A minibinder against an HxlR family transcriptional regulator

We start with a 74-residue minibinder that lays two helices, and the loop between them, against an HxlR family transcriptional regulator from Actinomycetes. All structures here are computed, and each effect on binding is a prediction from the modelled interface, not a measurement.

Target sequence: MTTSETPLTTSLTCDGSLDRAFHFLGKRWNGVILASLFDGPATFSNLSRGVTGISDSMLSDRLGELGRAGLVKRTVAEGPPVMVVYELSPSGQALLPALQELAKWASANLTSEACSQAPRGTC

Starting binder: SNYGGMSEEAFEELMNILKDVETTIIKPGMIKDYVKRLSEIEAKEGPEPEEVSMLPIIALLIIAVAPLRLKENQ

Predicted starting complex, target first:
């Protein structure tokens, strides 16, 4: 039996996981790189063109970092020709519905009617 | 003035893109266009490589709305 009772997974982790998420997602380029992959796999060249202003060396560093974090996987498609593509891992794909839950909450709770009555800038 | 580590100008540019995402009928090819526009803001206003700000997080959130809008129209 390899599954522990994992009572630790049912409690909040006090190891700073949310802080790590913000530090990771708040680095320049990480958000738009991840977002570029929401539609599916992309080659390095696709990402380099799509993320305007990123240098190739910075893109390579970010993809390595995202790969080490387990959010992006690099896949070698064998065949003529051999192709390297980047795509979101299952963990990276899970980020999208998490972000979308915030948008759904805002749509349900911060309606145009409520926001039009706010004094400044909400919505 | 400091909207989570970004200028007011950058924040307004992000909000203009969000307004466009929220009011436009989104097609799949448009997500790439939004990525390009958001990358331009990050190139000009994003944090230094070892620093963090809210700008990349907000950019990611804006793009995440587009697939949700497509799904709701189906």
């Amino acid at each position: 039996m390899t599954t522990s009772e994992t009572p630790l997974t049912t409690s909040l982790t006090c190891d700073g996981s949310l802080d790590r998420a913000f530090h990771f997602l708040g680095k320049r380029w990480n958000g738009v790189i991840l977002a570029s992959l929401f539609d599916g796999p992309a080659t390095f060249s696709n990402l380099s063109r799509g993320v305007t202003g990123i240098s190739d060396s910075m893109l390579s560093d970010r993809l390595g970092e995202l790969g080490r974090a387990g959010l992006v996987k690099r896949t070698v498609a064998e065949g003529p020709p051999v192709m390297v593509v980047y795509e979101l891992s299952p963990s990276g794909q899970a980020l999208l519905p998490a972000l979308q839950e915030l948008a759904k909450w805002a749509s349900a709770n911060l309606t145009s009617e409520a926001c039009s009555q706010a004094p400044r800038g909400t919505c | 003035s400091n909207y989570g580590g970004m200028s007011e100008e950058a924040f307004e540019e992000l909000m203009n893109i969000l307004k466009d995402v929220e009011t436009t009928i989104i097609k799949p090819g448009m997500i790439k266009d939004y990525v390009k526009r958001l990358s331009e803001i990050e190139a000009k206003e994003g944090p230094e490589p070892e620093e963090v700000s809210m700008l990349p997080i907000i950019a990611l959130l804006i793009i995440a709305v587009a697939p949700l809008r497509l799904k709701e129209n189906q």

On the binder's second helix, Lys36, Ser39 and Glu40 meet the target loop from Arg49 to Thr52. The binder's connecting loop passes over target Gly26, Lys27 and Arg28. Its third helix covers a largely hydrophobic surface, with Leu60 against target Gly31, Ala35, Phe38 and Leu99. Every substitution is made in the binder, on the best design so far, which we call the current lead.

Our first design, P47L + L68N, is more likely to bind than the start, by the model. Leu47 keeps the backbone hydrogen bond to target Arg28 but gives up proline's packing there, while binder Glu42 and Ala43 make new contacts with that arginine. Asn68 lets go of target Gln100 and Lys104. The rearrangement around Arg28 may help, but we cannot separate the two substitutions. Both carry forward.

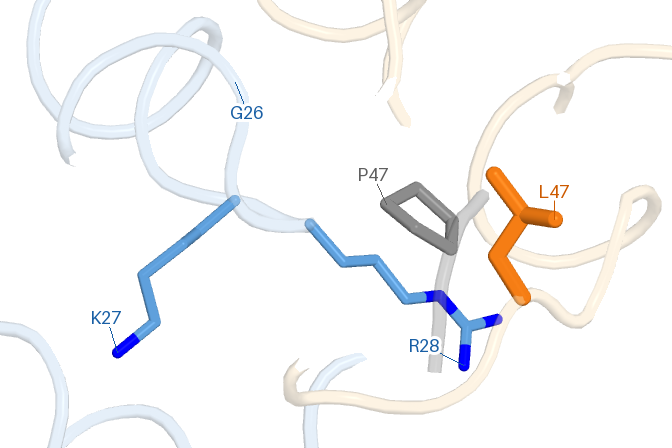
P47L beside target Gly26, Lys27 and Arg28, with the old side chain gray, the new one orange and target residues blue. Each close-up shows one of several predicted models, with close polar atoms joined by dashes; some don't hold up in repeat predictions, and the text doesn't count them.

With S39N + L47A, computed binding goes down sharply. Ala47 still holds target Arg28, but Asn39 loses serine's packing against target Val32 and Thr52, and binder Lys36 loses its hydrogen bonds to target Arg49 and Thr52. Perhaps the larger asparagine unsettles this close fit, though it is not tested alone. We keep the current lead.

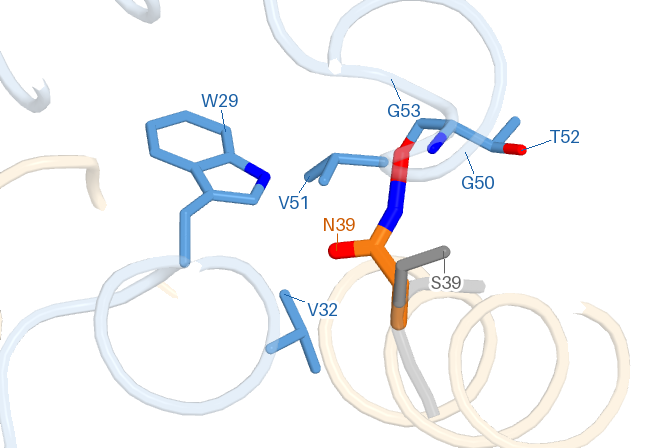
S39N among target Trp29, Val32, Val51 and Thr52.

R69K leaves predicted binding about the same. Lysine keeps the positive charge but loses arginine's salt bridge to target Asp39, which suggests that the bridge contributes little. Arginine stays.

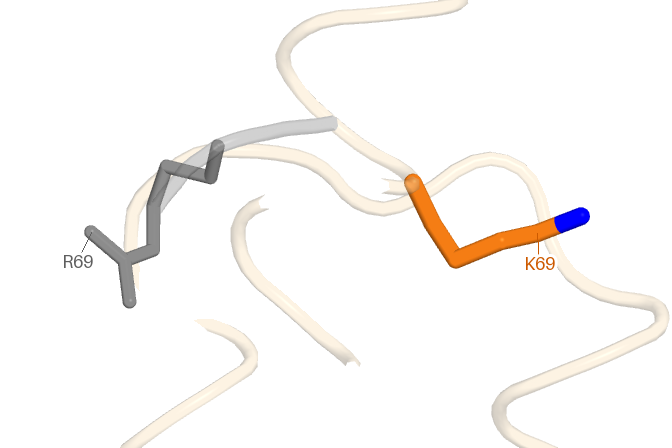
R69K, with the old binder laid onto the new pose.

Next comes E51H, and computed binding holds level. Both side chains only graze target Gly26, Lys27 and Arg28, so there seems little to gain or lose, and we keep glutamate.

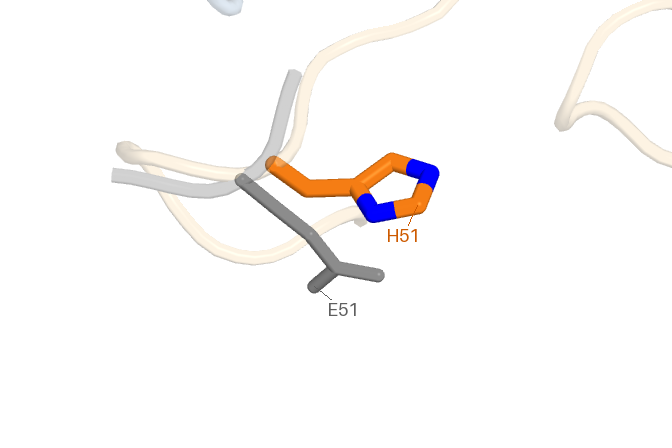
The E51H substitution in the binder.

The K36Y + A43M design is expected to be a weaker binder. Tyr36 rests against target Gly50 and Thr52 without lysine's hydrogen bonds to Thr52 and the Arg49 backbone. Met43 touches target Thr52, but the backbone bond from position 43 to target Arg28 is gone. Both substitutions trade hydrogen bonding for packing, so either could be responsible, and neither is kept.

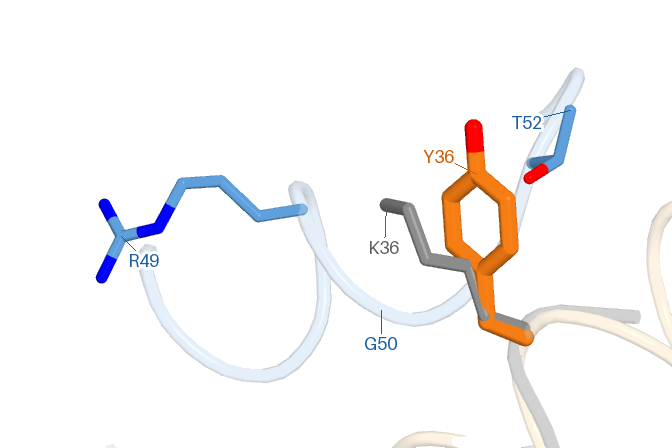
K36Y beside target Arg49, Gly50 and Thr52.

K36Y + R69Q is predicted to diminish binding too, and is set aside. Tyrosine makes the same trade, and Gln69 loses the salt bridge to target Asp39. Since losing that bridge made little difference earlier, suspicion falls on position 36.

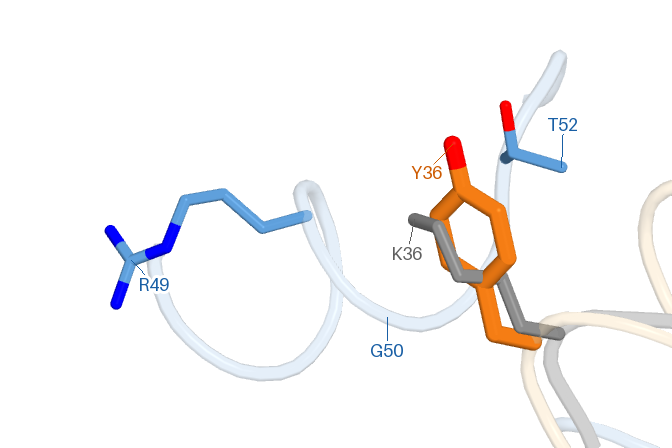
K36Y with the target loop residues Arg49, Gly50 and Thr52.

For K36V + E48Q, computed binding goes down. Valine reaches only target Gly50, and its side chain cannot hydrogen-bond. Position 48 stays at the fringe of target Arg28, while binder Glu42 and Ala43 lose their backbone bonds to that residue. The pattern suggests a need for a suitably placed polar group at 36, and the current lead stands.

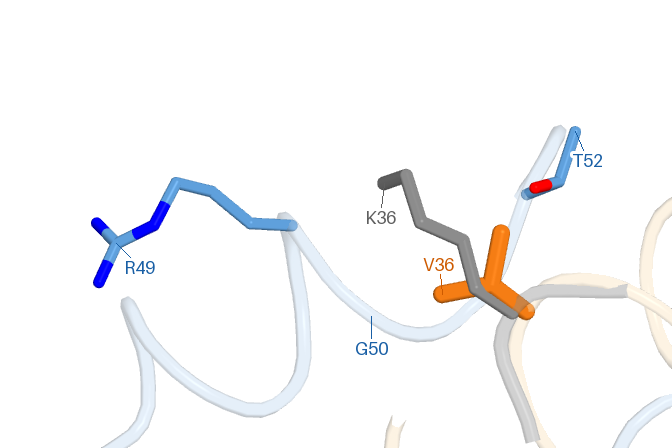
K36V near target Arg49, Gly50 and Thr52.

The K71L design is about as likely to bind as the current lead, by the model. Neither residue makes a lasting contact with the target, and we leave lysine in place.

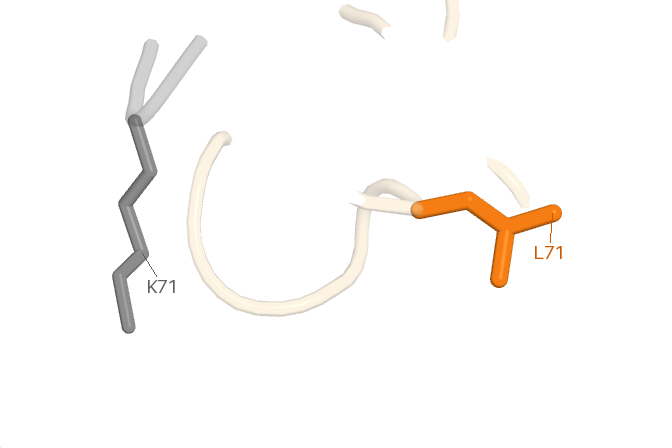
K71L, with the old binder superimposed on the new pose.

L61I + P67L is predicted to boost binding. Ile61 draws back from target Leu99 and Leu102, whereas Leu67 settles against target Phe38 and Leu96, where proline had no stable contact. Leucine probably helps by covering more hydrophobic surface, and it generally suits a helix better than proline, although neither substitution is tested alone. This design becomes the current lead, even with binder Arg69 losing its salt bridge.

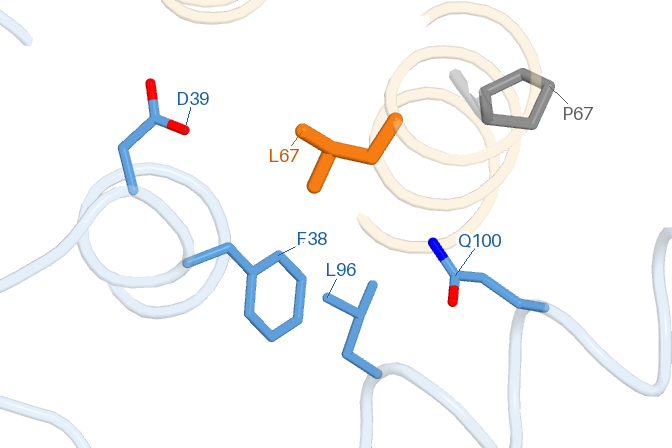
P67L beside target Phe38, Asp39, Leu96 and Gln100.

With V65Y, computed binding hardly moves. Tyrosine lies against target Ala103, which valine only brushes, but the added contact brings no evident benefit. Valine stays.

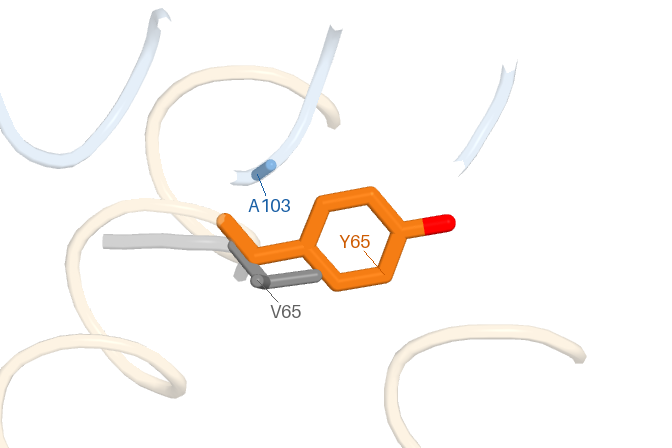
V65Y next to target Ala103.

The L60M design is expected to be a stronger binder. Methionine keeps the contacts with target Gly31, Leu34, Phe38 and Leu99, gives up Ala35 and Leu95, and reaches Leu25. Binder Ile61 also closes onto target Leu99. A flexible, unbranched side chain plausibly follows this hydrophobic pocket better, and we carry Met60 forward.

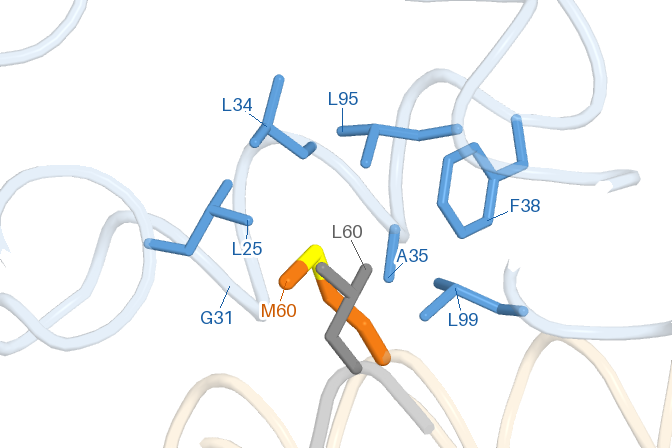
L60M among target Leu25, Gly31, Leu34, Phe38 and Leu99.

K36Q makes no real difference to predicted binding. Glutamine loses the contacts with target Arg49 and Gly50 but keeps the hydrogen bond to Thr52. Tyrosine and valine both lack that bond, so we can infer that it is the part of lysine's role that matters most. The current lead retains lysine.

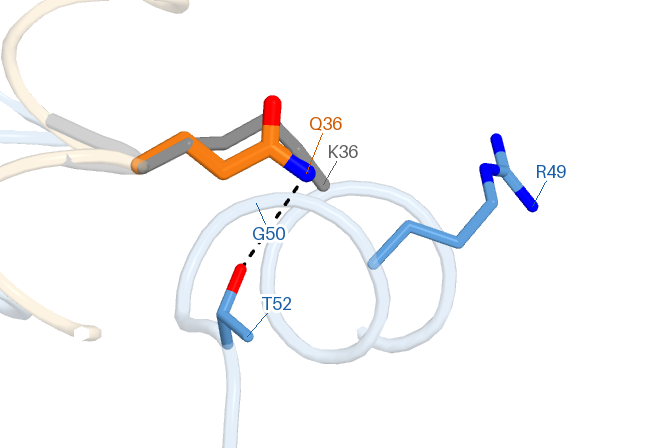
K36Q beside target Arg49, Gly50 and Thr52.

With M60V + A64F, the binder is far less likely to bind, by the model. The short valine loses target Leu25, Leu34 and Leu99. Phe64 touches target Leu96, Leu99 and Gln100, but alanine's backbone hydrogen bond to Gln100 disappears, and binder Leu67 parts from target Leu96. An underfilled pocket, a bulky ring holding the helix away, or both could explain it. We discard the pair.

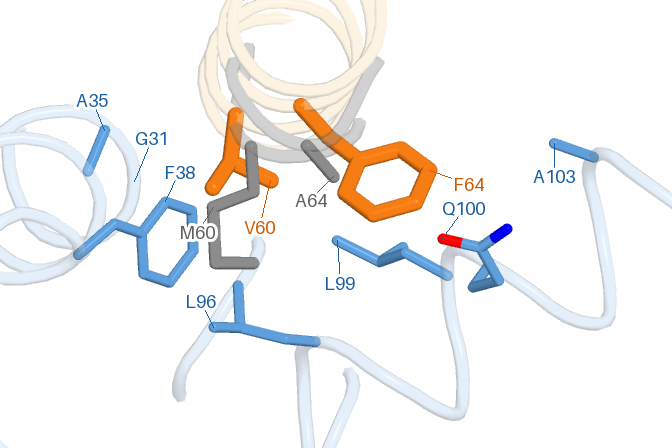
M60V and A64F with target Gly31, Phe38, Leu96, Leu99 and Gln100.

E51R leaves computed binding essentially unchanged and is not kept. Despite the reversed charge, the residue still only skims target Gly26, Lys27 and Arg28, much as histidine does.

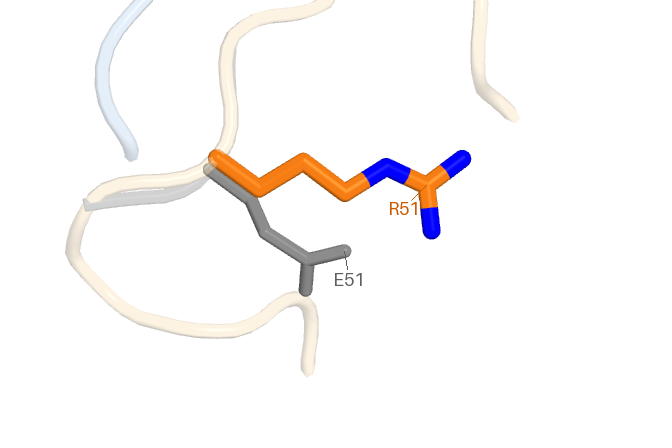
The E51R substitution in the binder.

The E40F + L47R design is expected to bind about as well as the current lead. Arg47 adds a hydrogen bond to the backbone of target Gly26 and lies along Arg28. Phe40 largely leaves target Thr52, and binder Lys36 loses its bond to target Arg49. Gains and losses may cancel, or all may be minor. Neither substitution carries forward.

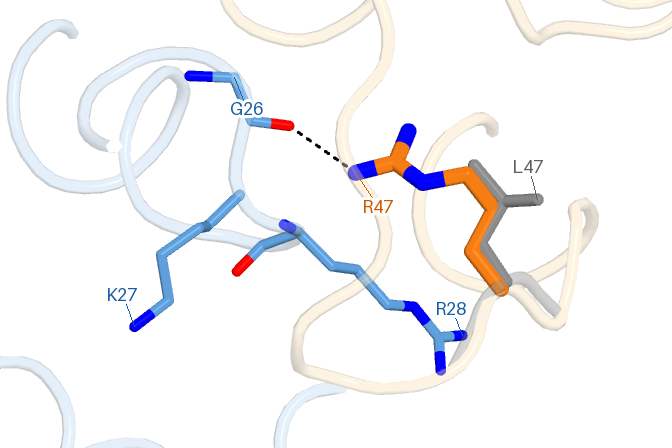
L47R beside target Gly26, Lys27 and Arg28.

M60I + A64N is predicted to diminish binding greatly. The branched isoleucine stays in the pocket but no longer reaches target Leu25. Asn64 puts a polar group against target Leu99 and loses the backbone bond to Gln100, while binder Leu67 again loses target Leu96. Either position could account for the drop, and the current lead stays.

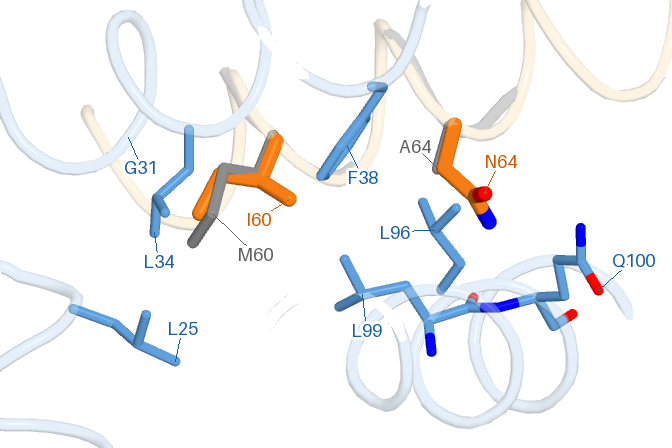
M60I and A64N with target Leu25, Leu34, Phe38, Leu99 and Gln100.

With M60Y alone, computed binding falls steeply. Tyrosine touches the same target residues that leucine did, and likewise misses Leu25, so the contacts alone do not explain so large a loss. Its rigid ring and hydroxyl may be hard to accommodate in a hydrophobic pocket. We keep methionine.

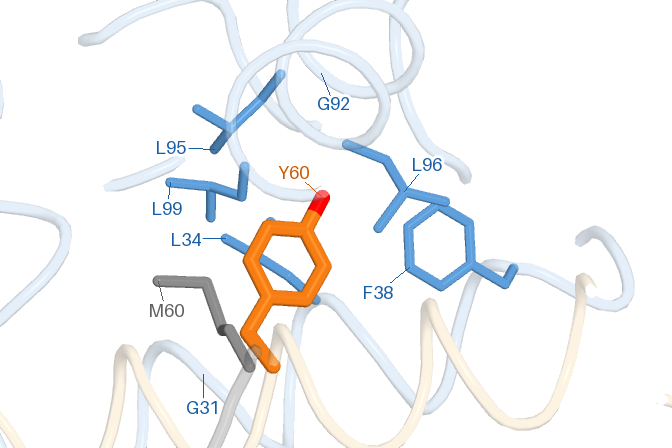
M60Y among target Gly31, Leu34, Phe38, Leu95 and Leu99.

V35F + L47Q is expected to give a much weaker binder, and is not adopted. Gln47 preserves the backbone bond to target Arg28. Phe35 spreads beyond target Ser36 onto Val32, Gly50 and Val51, but binder Lys36 loses target Arg49 and Gly50, and binder Ser39 loses its bond to the target's Thr52 backbone. The ring may be crowding its neighbours, though the pairing leaves that uncertain.

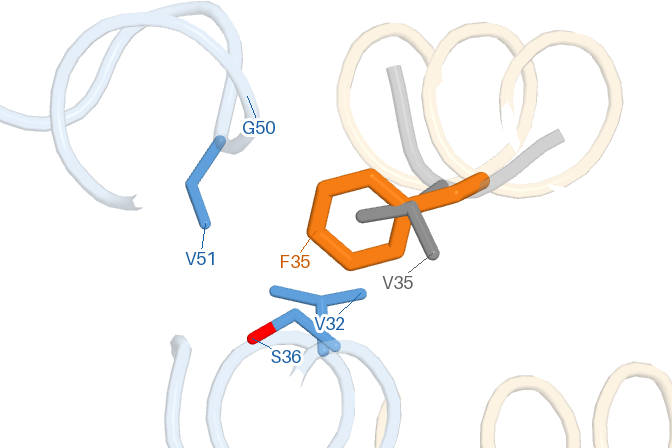
V35F among target Val32, Ser36, Gly50 and Val51.

The best design overall therefore carries P47L + L60M + L61I + P67L + L68N. By the model, it is far more likely to bind than the start, and its interface is predicted with confidence.

Final binder: SNYGGMSEEAFEELMNILKDVETTIIKPGMIKDYVKRLSEIEAKEGLEPEEVSMLPIIAMIIIAVALNRLKENQ

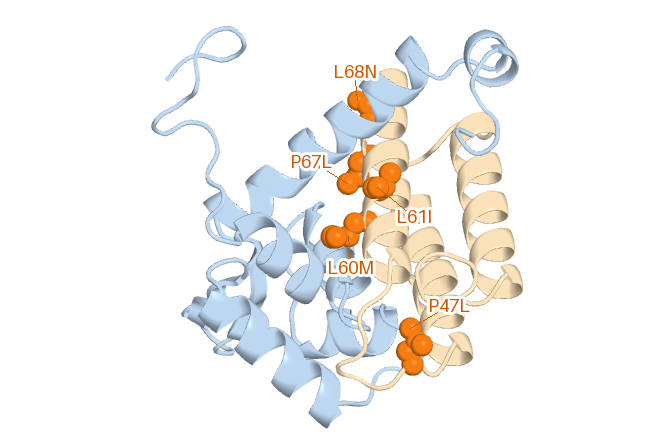
The final complex, with the target pale blue, the binder pale orange and the side chains that differ from the start as orange spheres.

So what does this target want from a binder? Along the binder's third helix, the predictions favor hydrophobic side chains of matching shape. The clearest case is methionine at 60, reaching target Leu25 in the pocket lined by Leu34, Phe38 and Leu99. With less certainty, because they rest on paired substitutions, they favor a small alanine at 64 and leucine at 67, the latter against target Phe38 and Leu96.

On the second helix, they favor lysine or glutamine at 36 to hydrogen-bond with target Thr52, and compact residues such as Val35 and Ser39 nearby. Backbone hydrogen bonds from binder positions 42, 43 and 47 hold target Arg28, while positions 51, 65, 69 and 71 tolerate the substitutions tried. The predictions argue against tyrosine at 60 and, more tentatively, against valine or isoleucine there, larger side chains at 35, 39 or 64, and anything at 36 that gives up the bond to target Thr52.